The target is a bacterial peptidyl-prolyl cis-trans isomerase.

Target sequence: MNIKLIAFLGASAAALAHAQAPAPSKPADTKAATASATPSKEASKVITTASGLKMEDTKVGTGAEAKAGQLATVHYTGWLWVDGKRGNKFDSSKDRGEPFGFPLGGGRVIKGWDEGVQGMKIGGTRILTIPPELGYGARGAGGVIPPNATLQFEVELLGVK

Starting minibinder sequence: PSGAKFMMVMLYFQSRLRRAVKEGEEAIERLKREVYEKFGKMFESREEFDEVWREIIEFMRSQ

Computed backbone of the complex, before any changes:
């Protein structure tokens, strides 16, 4: 019994299963299983991205879509997120009556904003719950944002250009 | 990254930045000192602060 050749390459002899059993077995490409990804998540209000960002559209806009490289103009309100719920408001552009403009995807805002504002449409409102690694991290920001803070923003997209 | 630092300064000082740019270079320099006093520890170095500051002023002037 000198079956030296089959030691490793014979492991892929799954192709030989074709010849052994008269009944064809199909190594089903589970492509049909991915059909479940087609249905819209009609009931899902909150999406968690791979980065850990949570997003919830409370109003879907009808205007132009915000894309990286554009100047985005928003109104926003920011809260600390404490013990799984919205804490105190730390800032709002609405209190000043002045929108905030920034170069989207340009690294001029926290990562949660650069990720979370992309794909919004003008007239839309999105709630971003931002873990510290996508926000101000372990350092925080000058006594305004404590270390390791999770933040929540409500962002209204007013324009792109 | 400098984006969070840029943003914090902008969020906290936006209206004062707009005024300083309108008033001119002397107002900008006075505000720069005040911003550094408040947020200087957020930056790794004075050089980093100066670079982020330059970017903020350039952005504000483009508005």
């Amino acid at each position: 019994m000198n079956i030296k050749l089959i030691a490793f390459l014979g492991a892929s002899a799954a192709a030989l299963a074709h010849a052994q059993a008269p009944a064809p077995s199909k190594p089903a490409d589970t492509k049909a299983a991915t059909a479940s990804a087609t249905p819209s998540k009609e009931a899902s209000k909150v999406i968690t991205t791979a980065s850990g960002l949570k997003m919830e559209d409370t109003k879907v806009g009808t205007g132009a879509e915000a894309k990286a490289g554009q100047l985005a103009t928003v109104h926003y309100t920011g809260w600390l997120w404490v013990d799984g719920k919205r804490g105190n408001k730390f800032d709002s552009s609405k209190d000043r009556g002045e929108p905030f403009g920034f170069p989207l995807g340009g690294g001029r805002v926290i990562k949660g904003w650069d990720e979370g504002v992309q794909g919004m449409k003008i007239g839309g409102t999105r709630i971003l719950t931002i873990p510290p690694e996508l926000g101000y991290g372990a350092r925080g920001a000058g006594g305004v944002i404590p270390p390791n803070a999770t933040l929540q923003f409500e962002v209204e997209l007013l324009g792109v250009k | 990254p400098s984006g969070a630092k840029f943003m914090m300064v902008m969020l906290y000082f936006q209206s004062r930045l707009r005024r300083a740019v309108k008033e001119g270079e002397e107002a900008i320099e006075r505000l720069k000192r005040e911003v550094y006093e408040k947020f200087g520890k957020m930056f790794e170095s004075r050089e980093e602060f100066d670079e982020v500051w330059r970017e903020i002023i350039e952005f504000m002037r483009s508005q």

All structures and binding effects here are computed, and none has been tested experimentally.

Problem. What does M7→L + F59→Y, in binder helices 1 and 3, do to the starting design?

Solution. Predicted binding is reduced. Binder M7 lies against target V109, I110 and W113; leucine gains F100 but loses W113, perhaps for lack of reach. Binder Y59 keeps target P103 but loses L71. Either loss could matter, and the starting design remains the current lead.

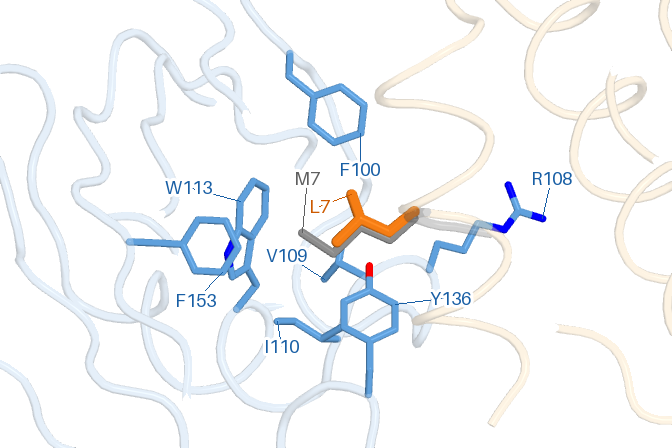
M7→L near target F100, V109, I110 and W113, with the old side chain gray, the new one orange and target residues blue. In every panel, a dashed line is a polar contact in that particular model; the text follows the consensus of the predictions, so the two can differ.

Problem. How does Q14→R + M42→Y, in helices 1 and 2, fare?

Solution. The mutant underperforms in silico. Binder R14 trades a backbone hydrogen bond with target P99 for one with E98 and meets F100, but brings positive charge near R96. Binder Y42 leaves target A141 and hydrogen-bonds to R139 and G142 as the binder repositions. Charge repulsion may outweigh these gains.

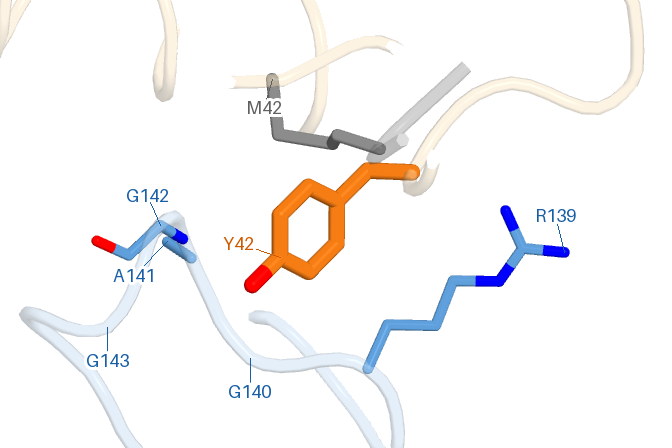
M42→Y beside target R139 through G143.

Problem. What about Q14→L alone?

Solution. It is a better predicted binder and becomes the current lead. Leucine gives up the hydrogen bond to target P99 and rests against E98 and F100. Covering this surface with an uncharged, nonpolar side chain seems worth more than that bond.

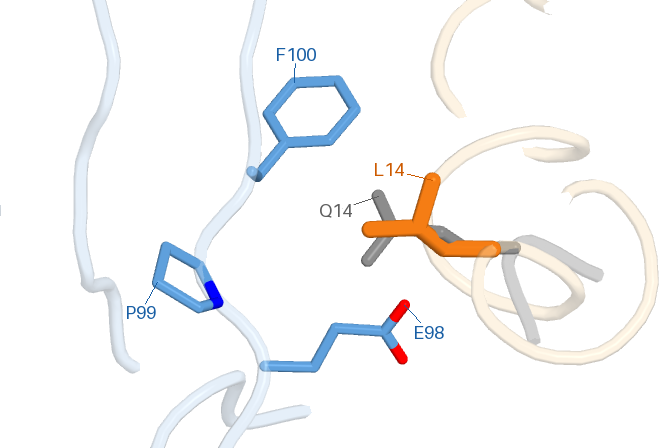
Q14→L beside target E98, P99 and F100.

Problem. How does L11→K + Q63→F, in helix 1 and at the binder's C-terminus, compare?

Solution. It scores far below the current lead, with no reliable modeled complex. Binder L11 sits against target Y76 and F100, whereas Q63 only grazes L71. Placing charge among aromatic rings is the likelier problem, though the replacements are not separated.

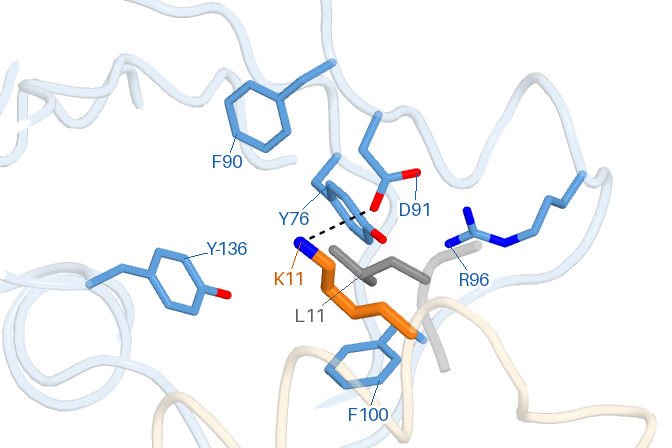
L11→K near target Y76, D91, R96 and F100.

Problem. What follows from L11→Y + F59→I?

Solution. Predicted binding is sharply reduced, and the binder's placement is uncertain. Tyrosine may be too bulky or polar for leucine's place by target Y76 and F100, while isoleucine may cover target L71 and P103 less well than phenylalanine.

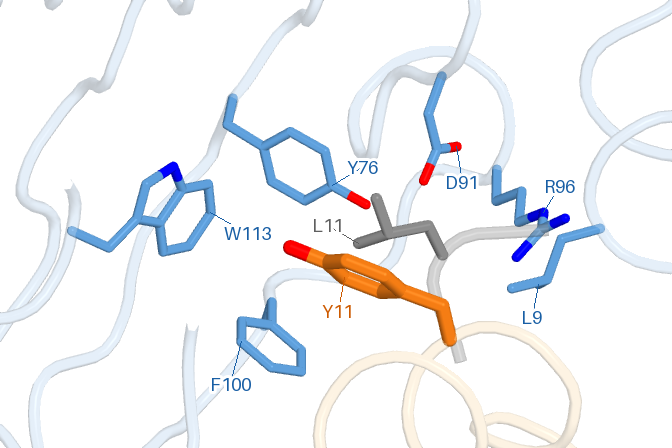
L11→Y near target Y76, F100 and W113.

Problem. How does M42→A + F43→L, in helix 2 and the following loop, perform?

Solution. It comes out far behind in the prediction. Binder position 42 loses target A141, and position 43 its faint contact with R139. The binder moves: it gains contacts with target R108 and F102, but its M8 loses V144 and I145, and its L11 loses a backbone hydrogen bond to R96. The smaller side chains may no longer brace this edge.

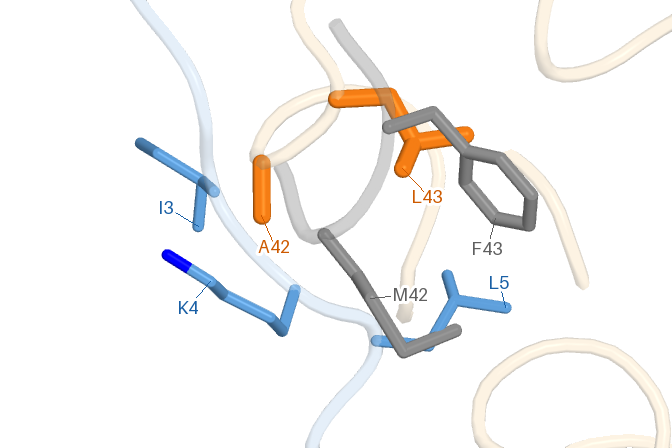
M42→A + F43→L near target I3, K4 and L5, with the old binder overlaid on the new pose.

Problem. What is the effect of S2→T + F39→D, near the N-terminus and in helix 2?

Solution. The mutant is a poorer predicted binder. Binder position 2 brushes target G107 either way, but D39 loses phenylalanine's contact with target V144. Binder M8 also loses V144 and I145, and L11 its bond to R96. A short, charged aspartate probably cannot support this nonpolar patch.

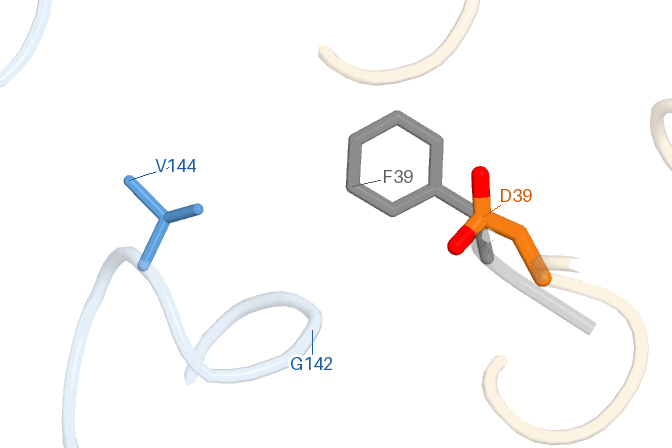
F39→D near target G142 and V144.

Problem. And F39→L on its own?

Solution. It scores below the current lead in the prediction. Although nonpolar, leucine also loses target V144, as does binder M8. In this arrangement, the ring's reach appears to matter.

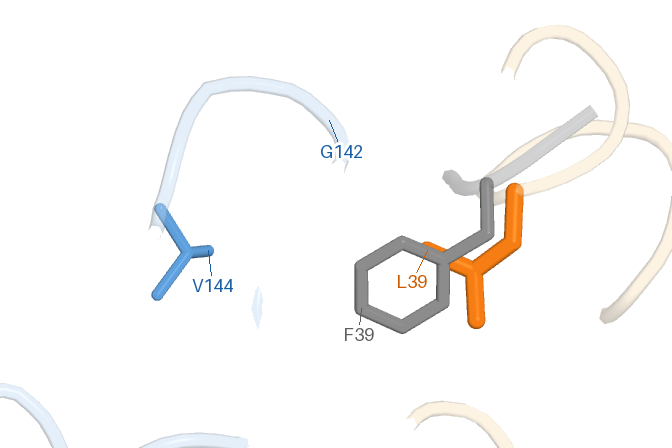
F39→L near target G142 and V144.

Problem. What does G3→N do at the start of helix 1?

Solution. Predicted binding is reduced. Binder G3 hydrogen-bonds to target G107, backbone to backbone. Asparagine touches G107, R108 and V109 and bonds to the V109 backbone, but loses the original bond. A side chain may prevent the close approach that glycine allows.

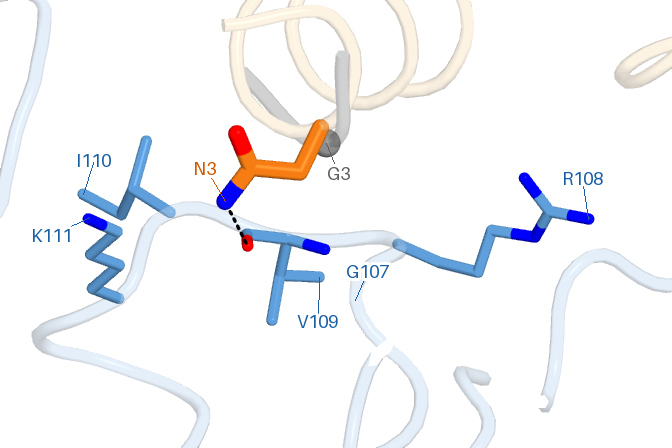
G3→N beside target G107, R108 and V109.

Problem. How does F6→W + M7→I, in helix 1, fare?

Solution. It underperforms badly in silico, with no dependable placement. Binder F6 lies against target R108, and M7 against V109, I110 and W113. The larger ring may crowd its site, or branched isoleucine may fit less well than flexible methionine.

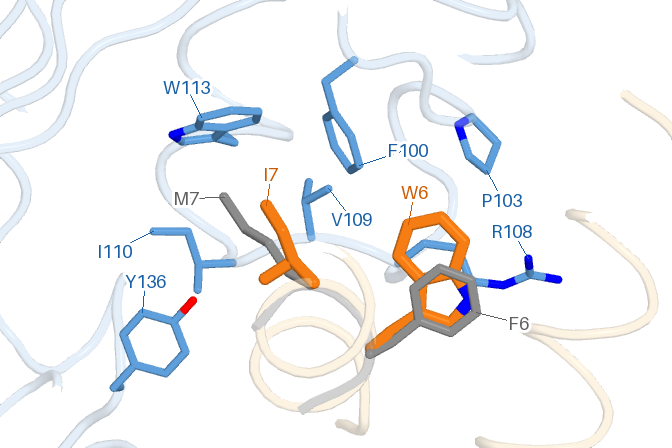
F6→W + M7→I near target R108, V109, I110 and W113.

Problem. What happens with A4→V, also in helix 1?

Solution. The mutant is a much poorer predicted binder, and the model cannot place it reliably. Binder A4 nestles against target Y136 and hydrogen-bonds to it through the backbone. There is probably no room for valine's two extra methyl groups.

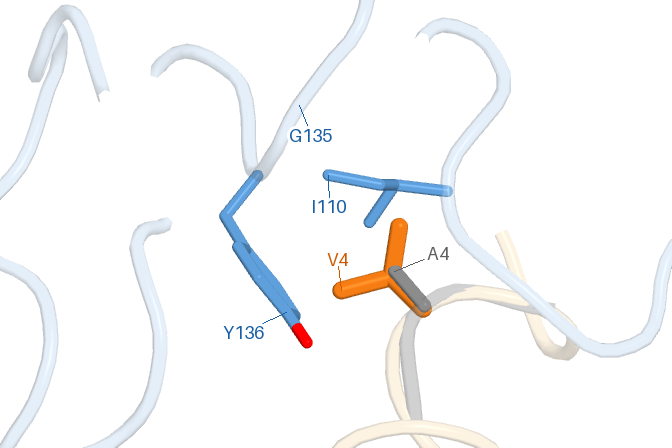
A4→V near target I110, G135 and Y136, with the mutant overlaid on the earlier pose.

Problem. How does K5→R + M42→Y compare?

Solution. It outperforms the current lead in silico and takes its place. Binder R5 still faces the like charge of target R139, but now lies against it and hydrogen-bonds to the G140 backbone. Binder Y42 keeps target A141, adds G142 and bonds to R139 and G143. The binder resettles, and its M8 loses target Y136, V144 and I145. The new hydrogen bonds plausibly compensate, since this glycine-rich loop leaves its backbone accessible. M42→Y came out behind when paired with Q14→R, so it cannot be credited alone.

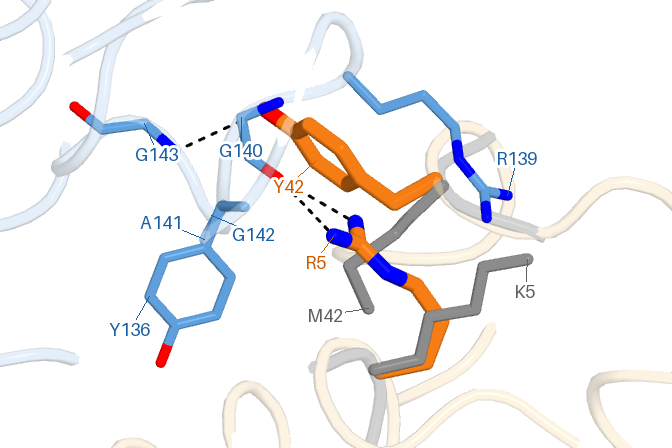
K5→R + M42→Y beside target R139 through G143, with the old binder overlaid on the new pose.

Problem. What does G3→M + L11→E do?

Solution. Predicted binding falls steeply, and no convincing complex emerges. Methionine adds bulk where the binder backbone meets target G107, and glutamate puts charge where leucine meets target Y76 and F100. Either could be responsible.

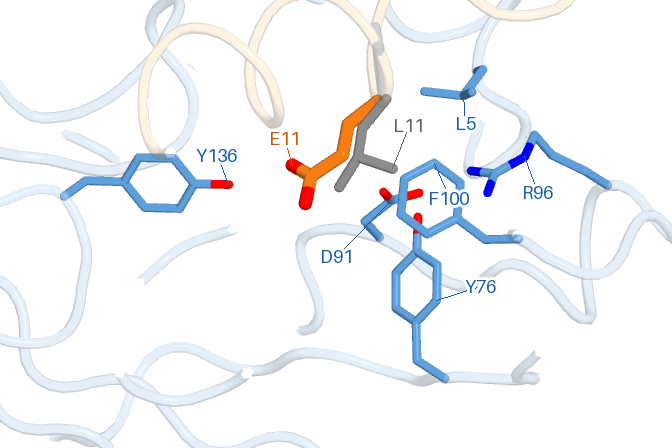
L11→E near target Y76, D91 and F100, with the mutant overlaid on the earlier pose.

Problem. How does Y12→M + F39→L, in helices 1 and 2, perform?

Solution. It comes out ahead in the prediction and becomes the current lead. Binder Y12 only skims target I6, whereas M12 settles against G142. Binder position 39, whose phenylalanine now meets G142 rather than V144, nearly lets go. Methionine may take over that contact, and with V144 already lost, the ring may be more dispensable than before.

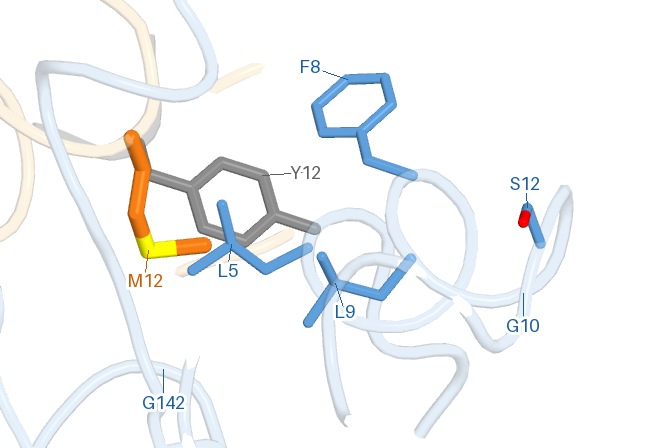
Y12→M near target L5, F8, L9 and G142.

Problem. What follows from M10→G + K38→P, in helices 1 and 2?

Solution. The mutant scores far below the current lead, in an altered modeled position. Binder G10 loses methionine's contact with target F100. Position 38 has no lasting target contact either way, but proline and glycine both tend to destabilize helices, so the fold may also suffer.

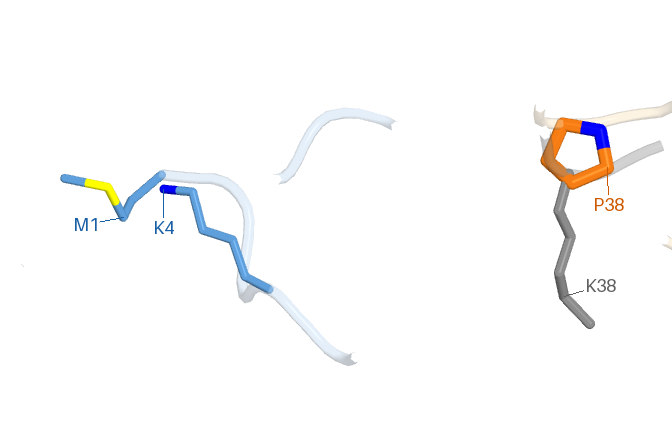
K38→P near target M1 and K4.

Problem. How does L11→K + F59→A fare?

Solution. It is a far poorer predicted binder. Binder K11 forms a salt bridge with target D91 but abandons Y76 and F100, while A59 loses L71 and P103. As the binder moves, its R5 bonds to the target Y136 backbone and its M10 leaves F100. The polar gains apparently cannot repay so much lost nonpolar contact.

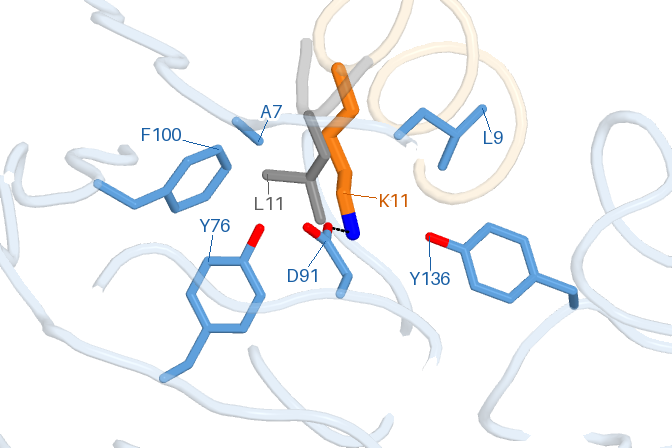
L11→K near target Y76, D91 and F100.

Problem. What is the effect of G3→E?

Solution. Predicted binding is greatly reduced. Glutamate touches target G107, R108 and V109 and forms a salt bridge with K111, yet the backbone bond to G107 disappears. As with asparagine, close backbone approach seems to matter more than added contacts.

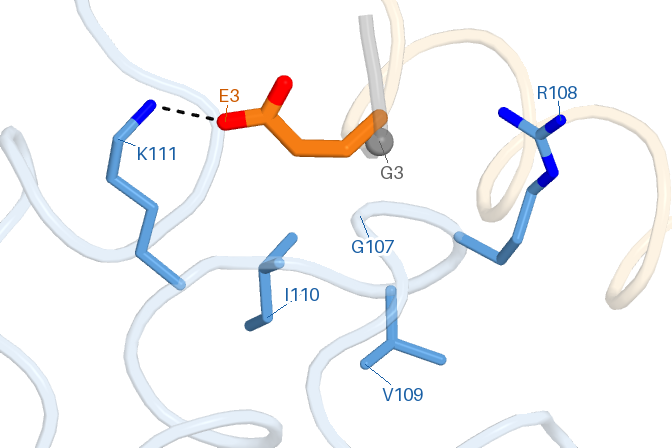
G3→E near target G107 through K111.

Problem. How does K38→Q + E55→Q, in helices 2 and 3, compare?

Solution. It comes out far behind in the prediction. Neutral Q55 loses the salt bridge to target R108, the binder shifts, and its E48 loses another to target R139. Binder Q38 merely brushes target M1. The lost charge pairing is the likelier cause, though it is not isolated.

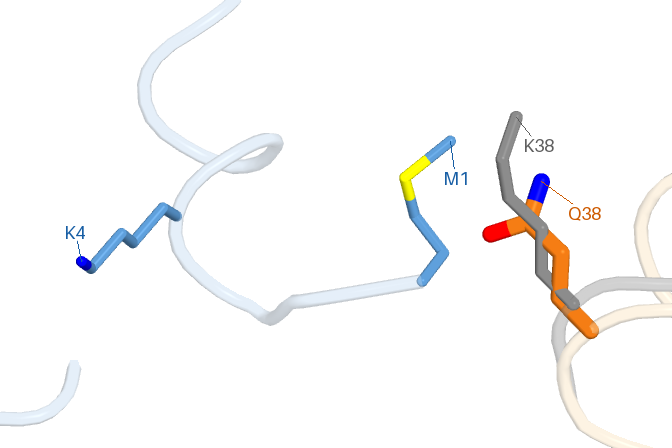
K38→Q near target M1 and K4.

The best design carries K5→R + Y12→M + Q14→L + F39→L + M42→Y. It is a far better predicted binder than the start, with a confidently modeled interface.

Final sequence: PSGARFMMVMLMFLSRLRRAVKEGEEAIERLKREVYEKLGKYFESREEFDEVWREIIEFMRSQ

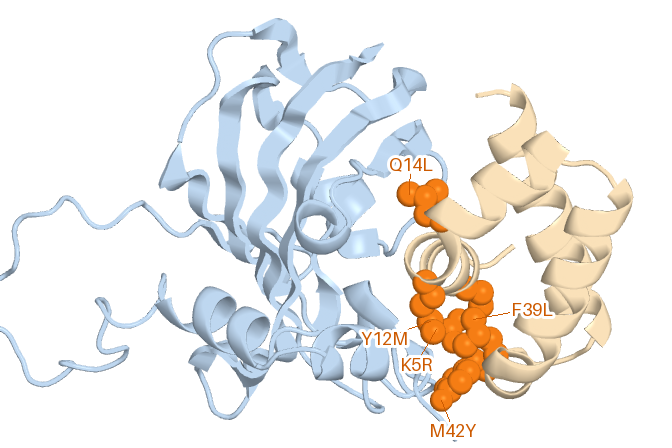
The final complex, with the target pale blue, the binder pale orange and side chains that differ from the start as orange spheres.

The predictions favor a close-fitting helix 1, with tiny binder residues G3 and A4 against target G107 and Y136. Its nonpolar face places F6 against target R108, M7 against V109, I110 and W113, and M10 and L11 against F100, with L11 also meeting Y76. Leucine is preferred at binder position 14, beside target E98.

Along the target's R139–G143 loop, the predictions favor binder R5 with Y42 for hydrogen bonding, and M12 with L39, each supported only as a pair. Binder F59 covers target L71 and P103, while binder R18, E48 and E55 pair with target E98, R139 and R108, respectively.

The predictions argue against enlarging binder positions 3 or 4. With less certainty, because these replacements came in pairs, they also disfavor charge or extra bulk at 11, branched residues at 7, replacing F59, neutralizing E55, and putting glycine or proline within the helices.